Fitting a helical minibinder to a Microbacterium protein

A phenylalanine on a short strand stands out in an otherwise mostly helical site on ABC-three component system middle component 6, from an unclassified Microbacterium. Here a 79-residue minibinder is edited against that target. All structures and outcomes are computed predictions, judged at the interface, and none is measured.

The target sequence is: MILPDKYTPASDSLLGQGAQMLADRPTDESTVSETWVRFSARYPDAPFDRFLEAMSLLFMLGAVRFELGTLRWSTHEA

The starting binder is: MSKKSKEEIIKILKELIEFIKEVFEEAIKELKERKKKADEDEIVKEKIEESEKSVERGYKKVIKNIKKFLEAVEKELEN

Structure prediction before any mutation:
């Protein structure tokens, strides 16, 4: 479920998981492996395709891009 | 939805496919590097190989879904 609702709490929704991934970003840059490890720690039952769905959401929002072998996170937070 | 808006959505979806491919390739590269470091530990190597298969399945599923959406938008553009 992309959005939280009565039967899908925010922690199980794609939007909620993407928002948490963005909130958890450590610096302007991280490796794919570091990001996957952190996502898996928060969502131990989430498979890799769920991770890619969350990454897709953040990419489409302009929050992350891939550059020079790493993920680059947006610093424009306000 | 205008023709121009549909063309921009198609462009973004193609860029998304490339982004997901890059993420996938980096994930696989890291797993292969860890497998080399595991050299003689067959239990660790089997775990890494299971992870490779899971990553490949997840990639194929996500790419298939994005391409299905891309094809639907392209079909609407023909109308």
């Amino acid at each position: 479920m992309i959005l939280p609702d009565k039967y899908t709490p925010a922690s199980d929704s794609l939007l909620g998981q993407g928002a948490q991934m963005l909130a958890d970003r450590p610096t302007d840059e991280s490796t794919v492996s570091e990001t996957w490890v952190r996502f898996s720690a928060r969502y131990p039952d989430a498979p890799f395709d769920r991770f890619l769905e969350a990454m897709s959401l953040l990419f489409m929002l302009g929050a992350v891009r891939f550059e020079l072998g790493t993920l680059r996170w947006s610093t424009h937070e306000a | 939805m205008s023709k121009k808006s549909k063309e921009e959505i198609i462009k973004i979806l193609k860029e998304l496919i490339e982004f997901i491919k890059e993420v996938f390739e980096e994930a696989i590269k890291e797993l292969k590097e860890r497998k080399k470091k595991a050299d003689e530990d067959e239990i660790v190597k089997e775990k890494i190989e299971e992870s490779e298969k899971s990553v490949e399945r997840g990639y194929k599923k996500v790419i298939k879904n994005i391409k299905k959406f891309l094809e639907a938008v392209e079909k609407e553009l023909e109308n």

The binder's first helix lays Leu16, Phe19, Ile20 and Val23 along a largely hydrophobic surface, while its second helix meets the target's Phe48, Asp49 and Leu52. Each variant is compared with the parent sequence, meaning the best design so far.

Is Val55Ile with Lys61Phe predicted to be a help, a hindrance or neither for binding? A large hindrance. In the parent sequence, Val55 rests on the target's Phe48 and Lys61 forms a salt bridge with the target's Asp49. The variant cannot be placed reliably. Phenylalanine cannot keep that charge pair, a plausible cost, though the bulkier isoleucine may contribute.

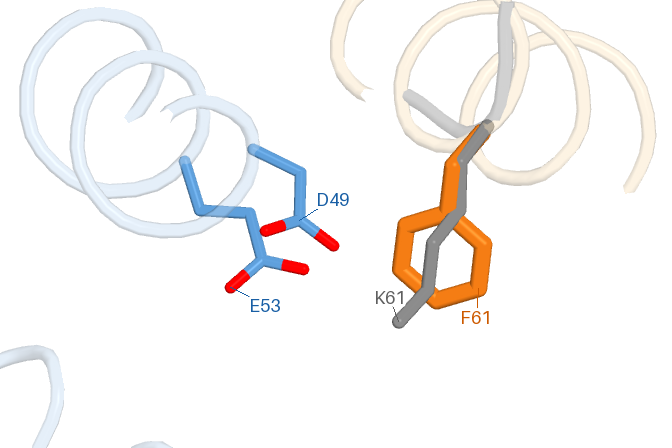
Lys61Phe beside the target's Asp49 and Glu53, with the old side chain gray, the new one orange and target residues blue. The close-ups each come from a single predicted structure, whose polar contacts are dashed; some don't hold up in repeat predictions, and the text doesn't count them.

Does the Phe19Leu and Glu26Phe variant enhance predicted binding? No, it reduces it sharply. Phe19 normally touches the target's Met55, Phe59, Val64, Arg65, Phe66 and Leu71, while Glu26 lies against the target's Val32 and Phe66. No dependable arrangement emerges after the edits. Leucine may underfill the pocket, and the new ring may crowd its neighbors.

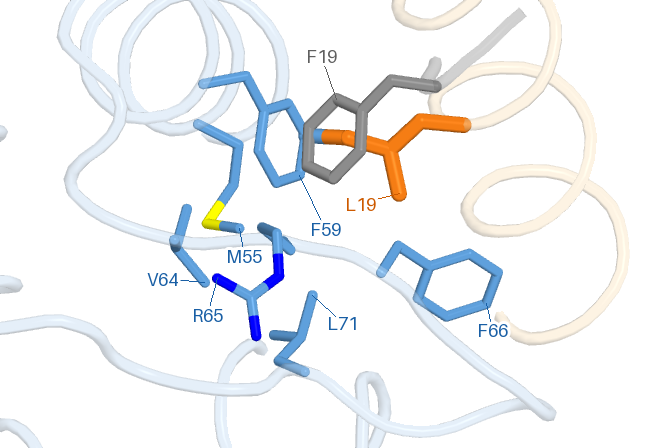
Phe19Leu among the target's Met55, Phe59, Phe66 and Leu71.

Should Glu15Leu with Glu26Asp rate as positive, negative or null for predicted affinity? Negative, most likely. Binder position 15 still touches the target's Phe59, and position 26 still touches the target's Val32 and Phe66, so the contacts do not explain the decline.

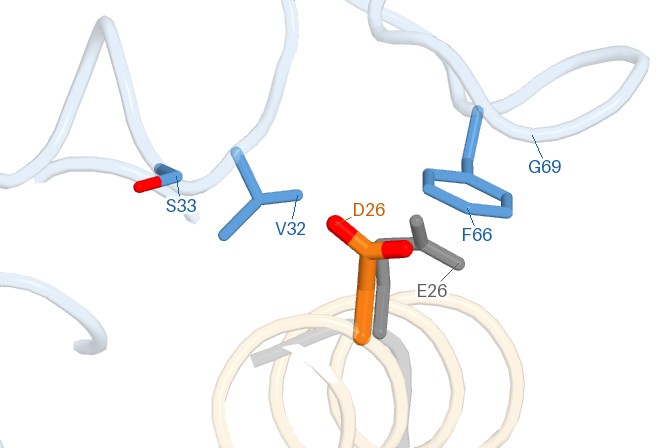
Glu26Asp near the target's Val32, Ser33 and Phe66.

Are Gly58Tyr and Val62Trp expected to increase affinity? No; a large decrease is expected. Val62 sits against the target's Asp49 and Leu52, which Gly58 only grazes. With both edits, the binder's placement becomes uncertain, perhaps because two large rings cannot fit where the helix approaches so closely.

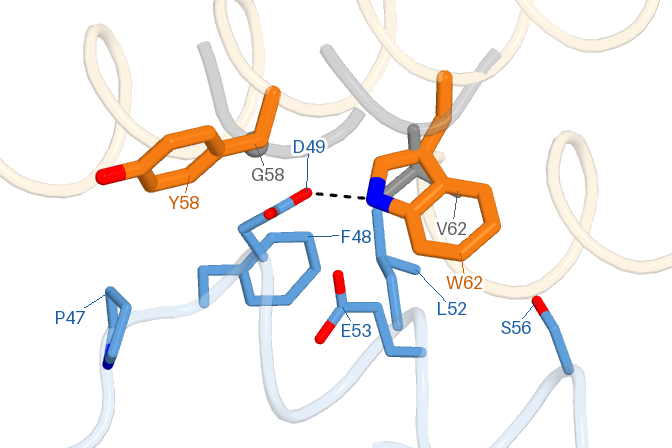
Val62Trp and Gly58Tyr near the target's Phe48, Asp49, Leu52 and Glu53.

What is the verdict on Glu22Asn with Glu26Ala for modelled binding? A help, and this variant becomes the parent sequence. Both positions still touch the target's Phe66, and Ala26 keeps the contact with the target's Val32. These nonpolar partners may prefer neutral neighbors to carboxylates, which are costly to shield from water. Neither edit can be credited alone.

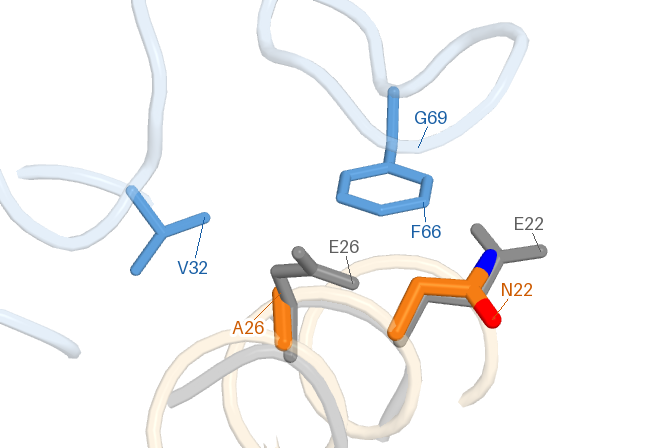
Glu26Ala and Glu22Asn beside the target's Val32 and Phe66.

Does the Val23Ser and Tyr59Phe variant enhance computed binding? No, it greatly reduces it. Val23 nestles against the target's Val32 and Leu52, but serine only brushes them. Either ring at binder position 59 skims the target's Phe48 and Leu52. Elsewhere, Phe19 loses the target's Val64, and Glu15 trades the target's Phe59 for a salt bridge with its Arg65. Losing a hydrophobic support may let the helix shift.

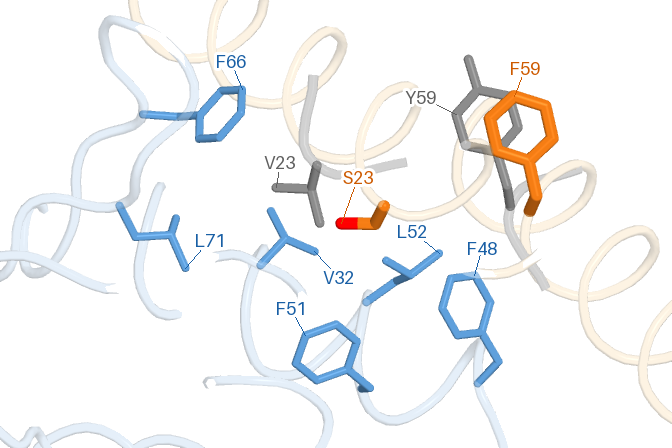
Val23Ser and Tyr59Phe near the target's Val32, Phe48 and Leu52.

How does Phe19Val with Glu30Lys rate for predicted affinity? Strongly negative, most likely. The variant has no trustworthy position on the target. Valine is probably too short to fill Phe19's pocket, although the charge reversal at Glu30, which touches the target's Ser33 in the parent sequence, could also matter.

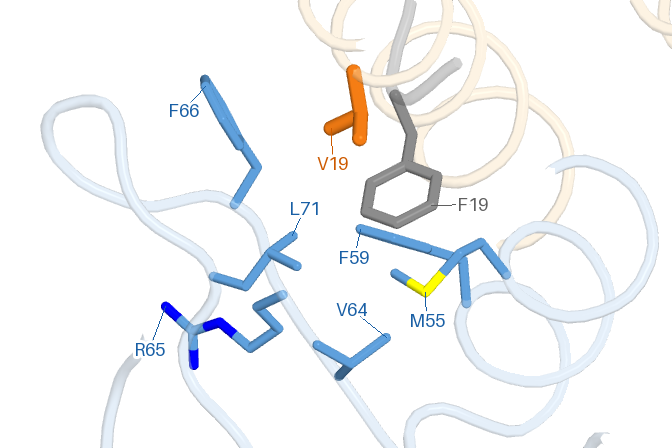
Phe19Val among the target's Met55, Phe59, Val64 and Phe66.

Are Leu16Asn and Ser54Trp expected to raise affinity? No; a decrease is expected. Asn16 replaces leucine's packing against the target's Ser56 with a hydrogen bond and still touches its Phe59 and Met60. Trp54 reaches the target's Trp36, Pro47 and Phe48, where serine only grazed Phe48. The new contacts may not repay the cost of putting a polar amide on a greasy patch.

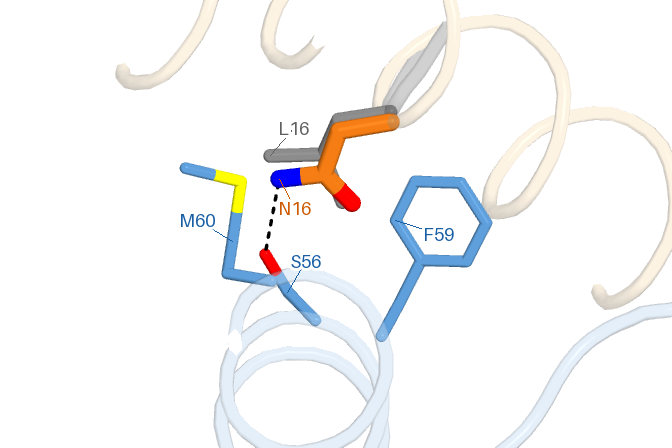
Leu16Asn beside the target's Ser56, Phe59 and Met60.

Would Ile12Lys with Ile20Leu help predicted binding, hinder it or do neither? It helps, and both edits join the parent sequence. Ile12 hardly reaches the target's Met60, whereas Lys12 lies against both that residue and the target's Phe59, probably using its long hydrocarbon stem. Leu20 keeps the target's Leu52 but leaves its Ser56, and the binder's Tyr59 takes over from Val23 against that leucine. Either edit could be responsible.

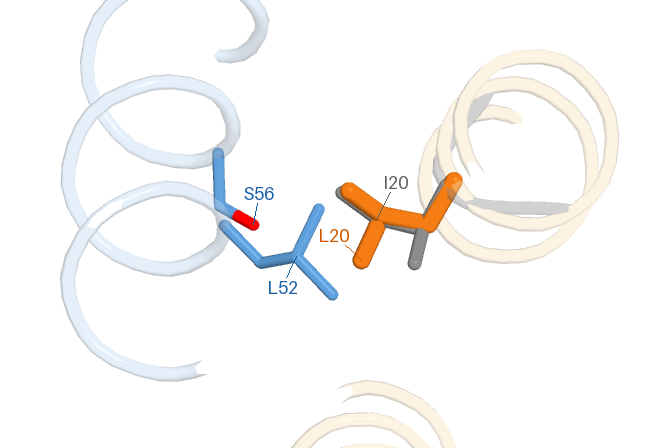
Ile20Leu beside the target's Leu52 and Ser56.

Does the Leu20Tyr and Val62Glu variant enhance modelled binding? No, it reduces it severely. Tyr20 keeps leucine's contact with the target's Leu52 and adds hydrogen bonds to that residue's backbone and to the target's Ser56. However, Glu62 puts a negative charge beside the target's Asp49 and Glu53, where valine was neutral, and Lys12 loses the target's Phe59. Repulsion plausibly outweighs the new bonds.

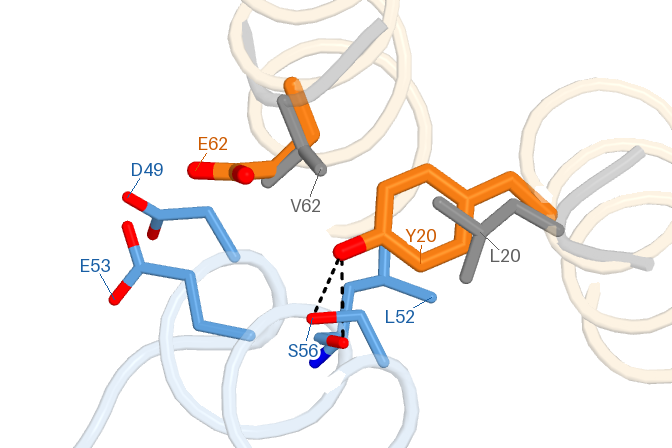
Val62Glu and Leu20Tyr near the target's Asp49, Leu52, Glu53 and Ser56.

Is Glu15Phe with Phe19Leu positive, negative or null for computed affinity? Very negative, most likely. Both original side chains touch the target's Phe59, and the edited binder finds no convincing fit. If leucine leaves the pocket underfilled, a new ring one helical turn away apparently cannot compensate.

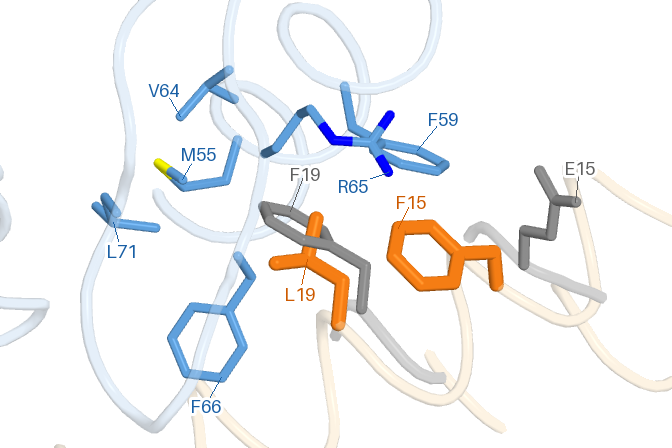
Phe19Leu and Glu15Phe near the target's Phe59, Arg65 and Phe66.

Should Asn22Ile and Val23Ile be expected to increase affinity? No; a decrease is expected. Ile22 stays on the target's Phe66, and Ile23 adds the target's Leu52 and Met55 to valine's contact with its Val32. Meanwhile, Ala26 loses the target's Phe66, which suggests that the added bulk nudges the helix out of place.

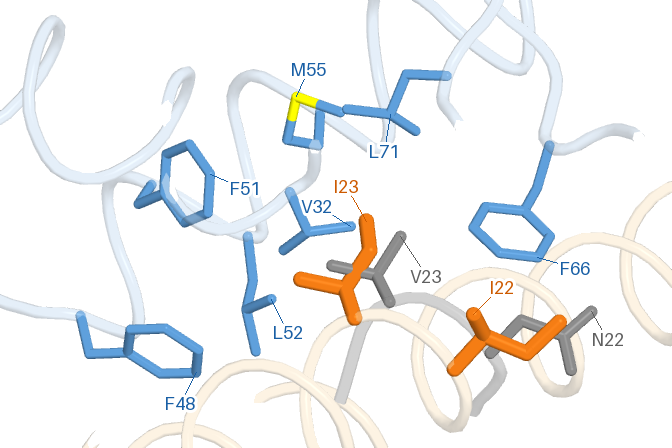
Val23Ile and Asn22Ile near the target's Val32, Leu52, Met55 and Phe66.

Are Asn22Phe and Val23Trp a predicted help, a hindrance or neither? A major hindrance. Asn22 and Val23 normally meet the target's Phe66 and Val32, respectively, and with rings in their place no reliable complex is predicted. Crowding is a reasonable guess.

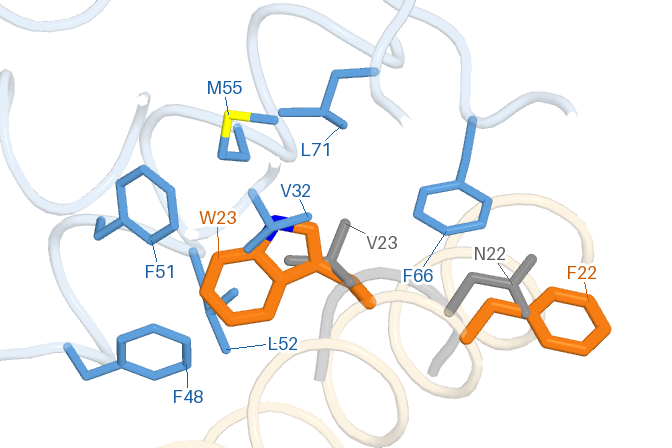
Val23Trp and Asn22Phe, laid onto the parent sequence's pose, near the target's Val32, Leu52 and Phe66.

Does the Ala26Ser and Val62Ala variant enhance predicted binding? No, it reduces it. Ser26 keeps alanine's contacts with the target's Val32 and Phe66, while Ala62 holds the target's Leu52 but loses its Asp49. The cost could come from a hydroxyl on a nonpolar surface, thinner packing, or both.

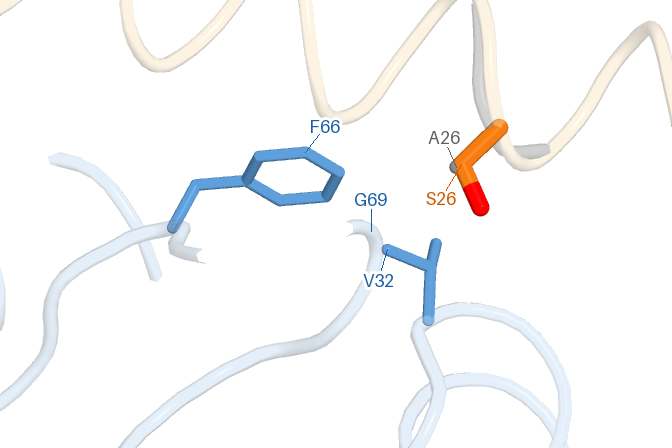
Ala26Ser beside the target's Val32 and Phe66.

How should Phe19Trp with Ala26Val be rated for modelled affinity? Heavily negative, most likely. The binder's position is too uncertain to read new contacts. Tryptophan may overfill Phe19's pocket, and branched valine may be too wide where alanine meets the target's Val32 and Phe66.

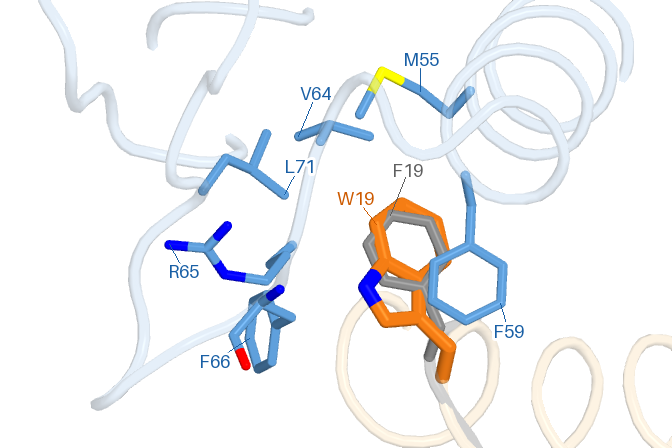
Phe19Trp among the target's Met55, Phe59, Phe66 and Leu71.

Are Ala27Gln and Ile28Gln expected to increase affinity? Yes, an increase is expected, and both edits are carried forward. Gln27 keeps alanine's contact with the target's Phe48 and extends to its Ser33, which also gains a hydrogen bond from the binder's Arg34. A long side chain with a polar tip seems to suit this mixed surface. Binder position 28 has no consistent target contact before or after, though an indirect contribution is possible.

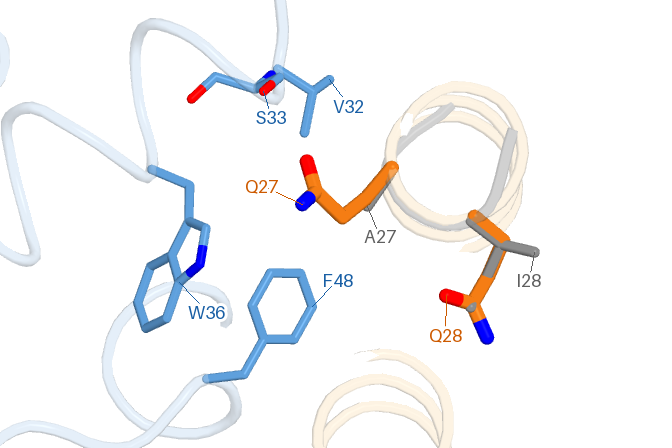
Ala27Gln and Ile28Gln with the target's Val32, Ser33, Trp36 and Phe48.

What is the verdict on Glu15Arg with Phe19Met for computed binding? A large hindrance. Arg15 touches the target's Phe59, as glutamate does. Met19 retains the target's Phe59, Arg65 and Phe66 but loses its Met55, Val64 and Leu71, so a flexible chain seems a poor substitute for the broad ring. Leu13 gains the target's Met60 without rescuing the variant.

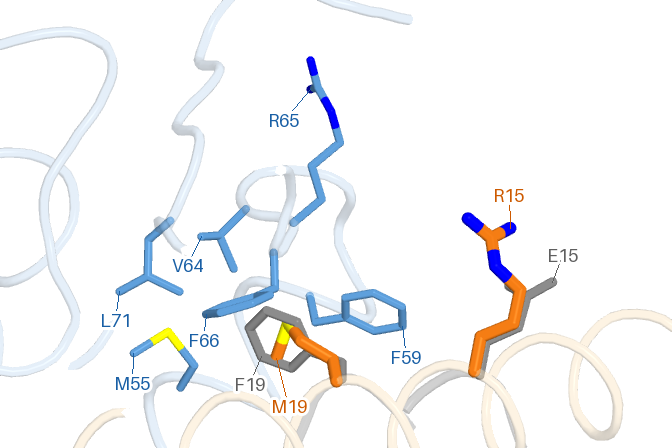
Phe19Met and Glu15Arg near the target's Met55, Phe59, Arg65 and Phe66.

Does the Ser54Asn and Glu78Ala variant enhance predicted binding? No, it is essentially unaltered, and the parent sequence stays. Binder position 54 only grazes the target's Phe48 with either side chain, and position 78 makes no lasting contact in either form.

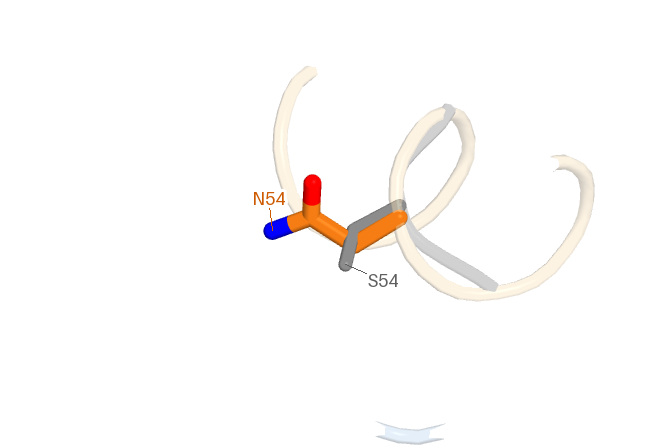
Ser54Asn, with no target residue close enough to be drawn.

The best design overall carries Ile12Lys, Ile20Leu, Glu22Asn, Glu26Ala, Ala27Gln and Ile28Gln. It is predicted to be far better than the start, with a confidently modelled interface.

Its sequence is: MSKKSKEEIIKKLKELIEFLKNVFEAQQKELKERKKKADEDEIVKEKIEESEKSVERGYKKVIKNIKKFLEAVEKELEN

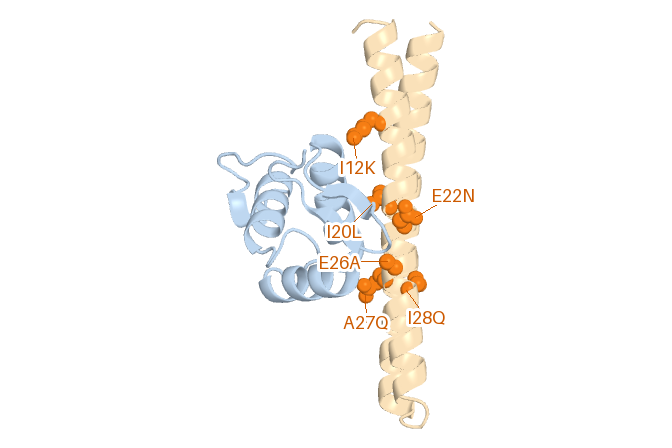
The final complex, with the target pale blue, the binder pale orange and side chains that differ from the start as orange spheres.

The predictions favor a binder built around Phe19, seated among the target's Met55, Phe59, Val64, Arg65, Phe66 and Leu71. Every variant replacing it fares far worse, although each also carries a second edit. Around it, they favor moderate hydrophobic side chains: Leu16 on the target's Phe59 and Met60, Leu20 and Val62 on its Leu52, and Val23 on its Val32. Compact, neutral Asn22 and Ala26 suit the target's Phe66. Toward the edges, longer polar side chains fit, with Lys12 by the target's Phe59 and Met60, Gln27 and Arg34 by its Ser33, and Lys61 paired with its Asp49.

The same predictions argue against large rings where the helices already sit close, polar replacements at binder positions 16 and 23, and negative charge near the target's Asp49 and Glu53. Extra contacts alone are no guarantee of improvement, since size and polarity also have to suit the surface.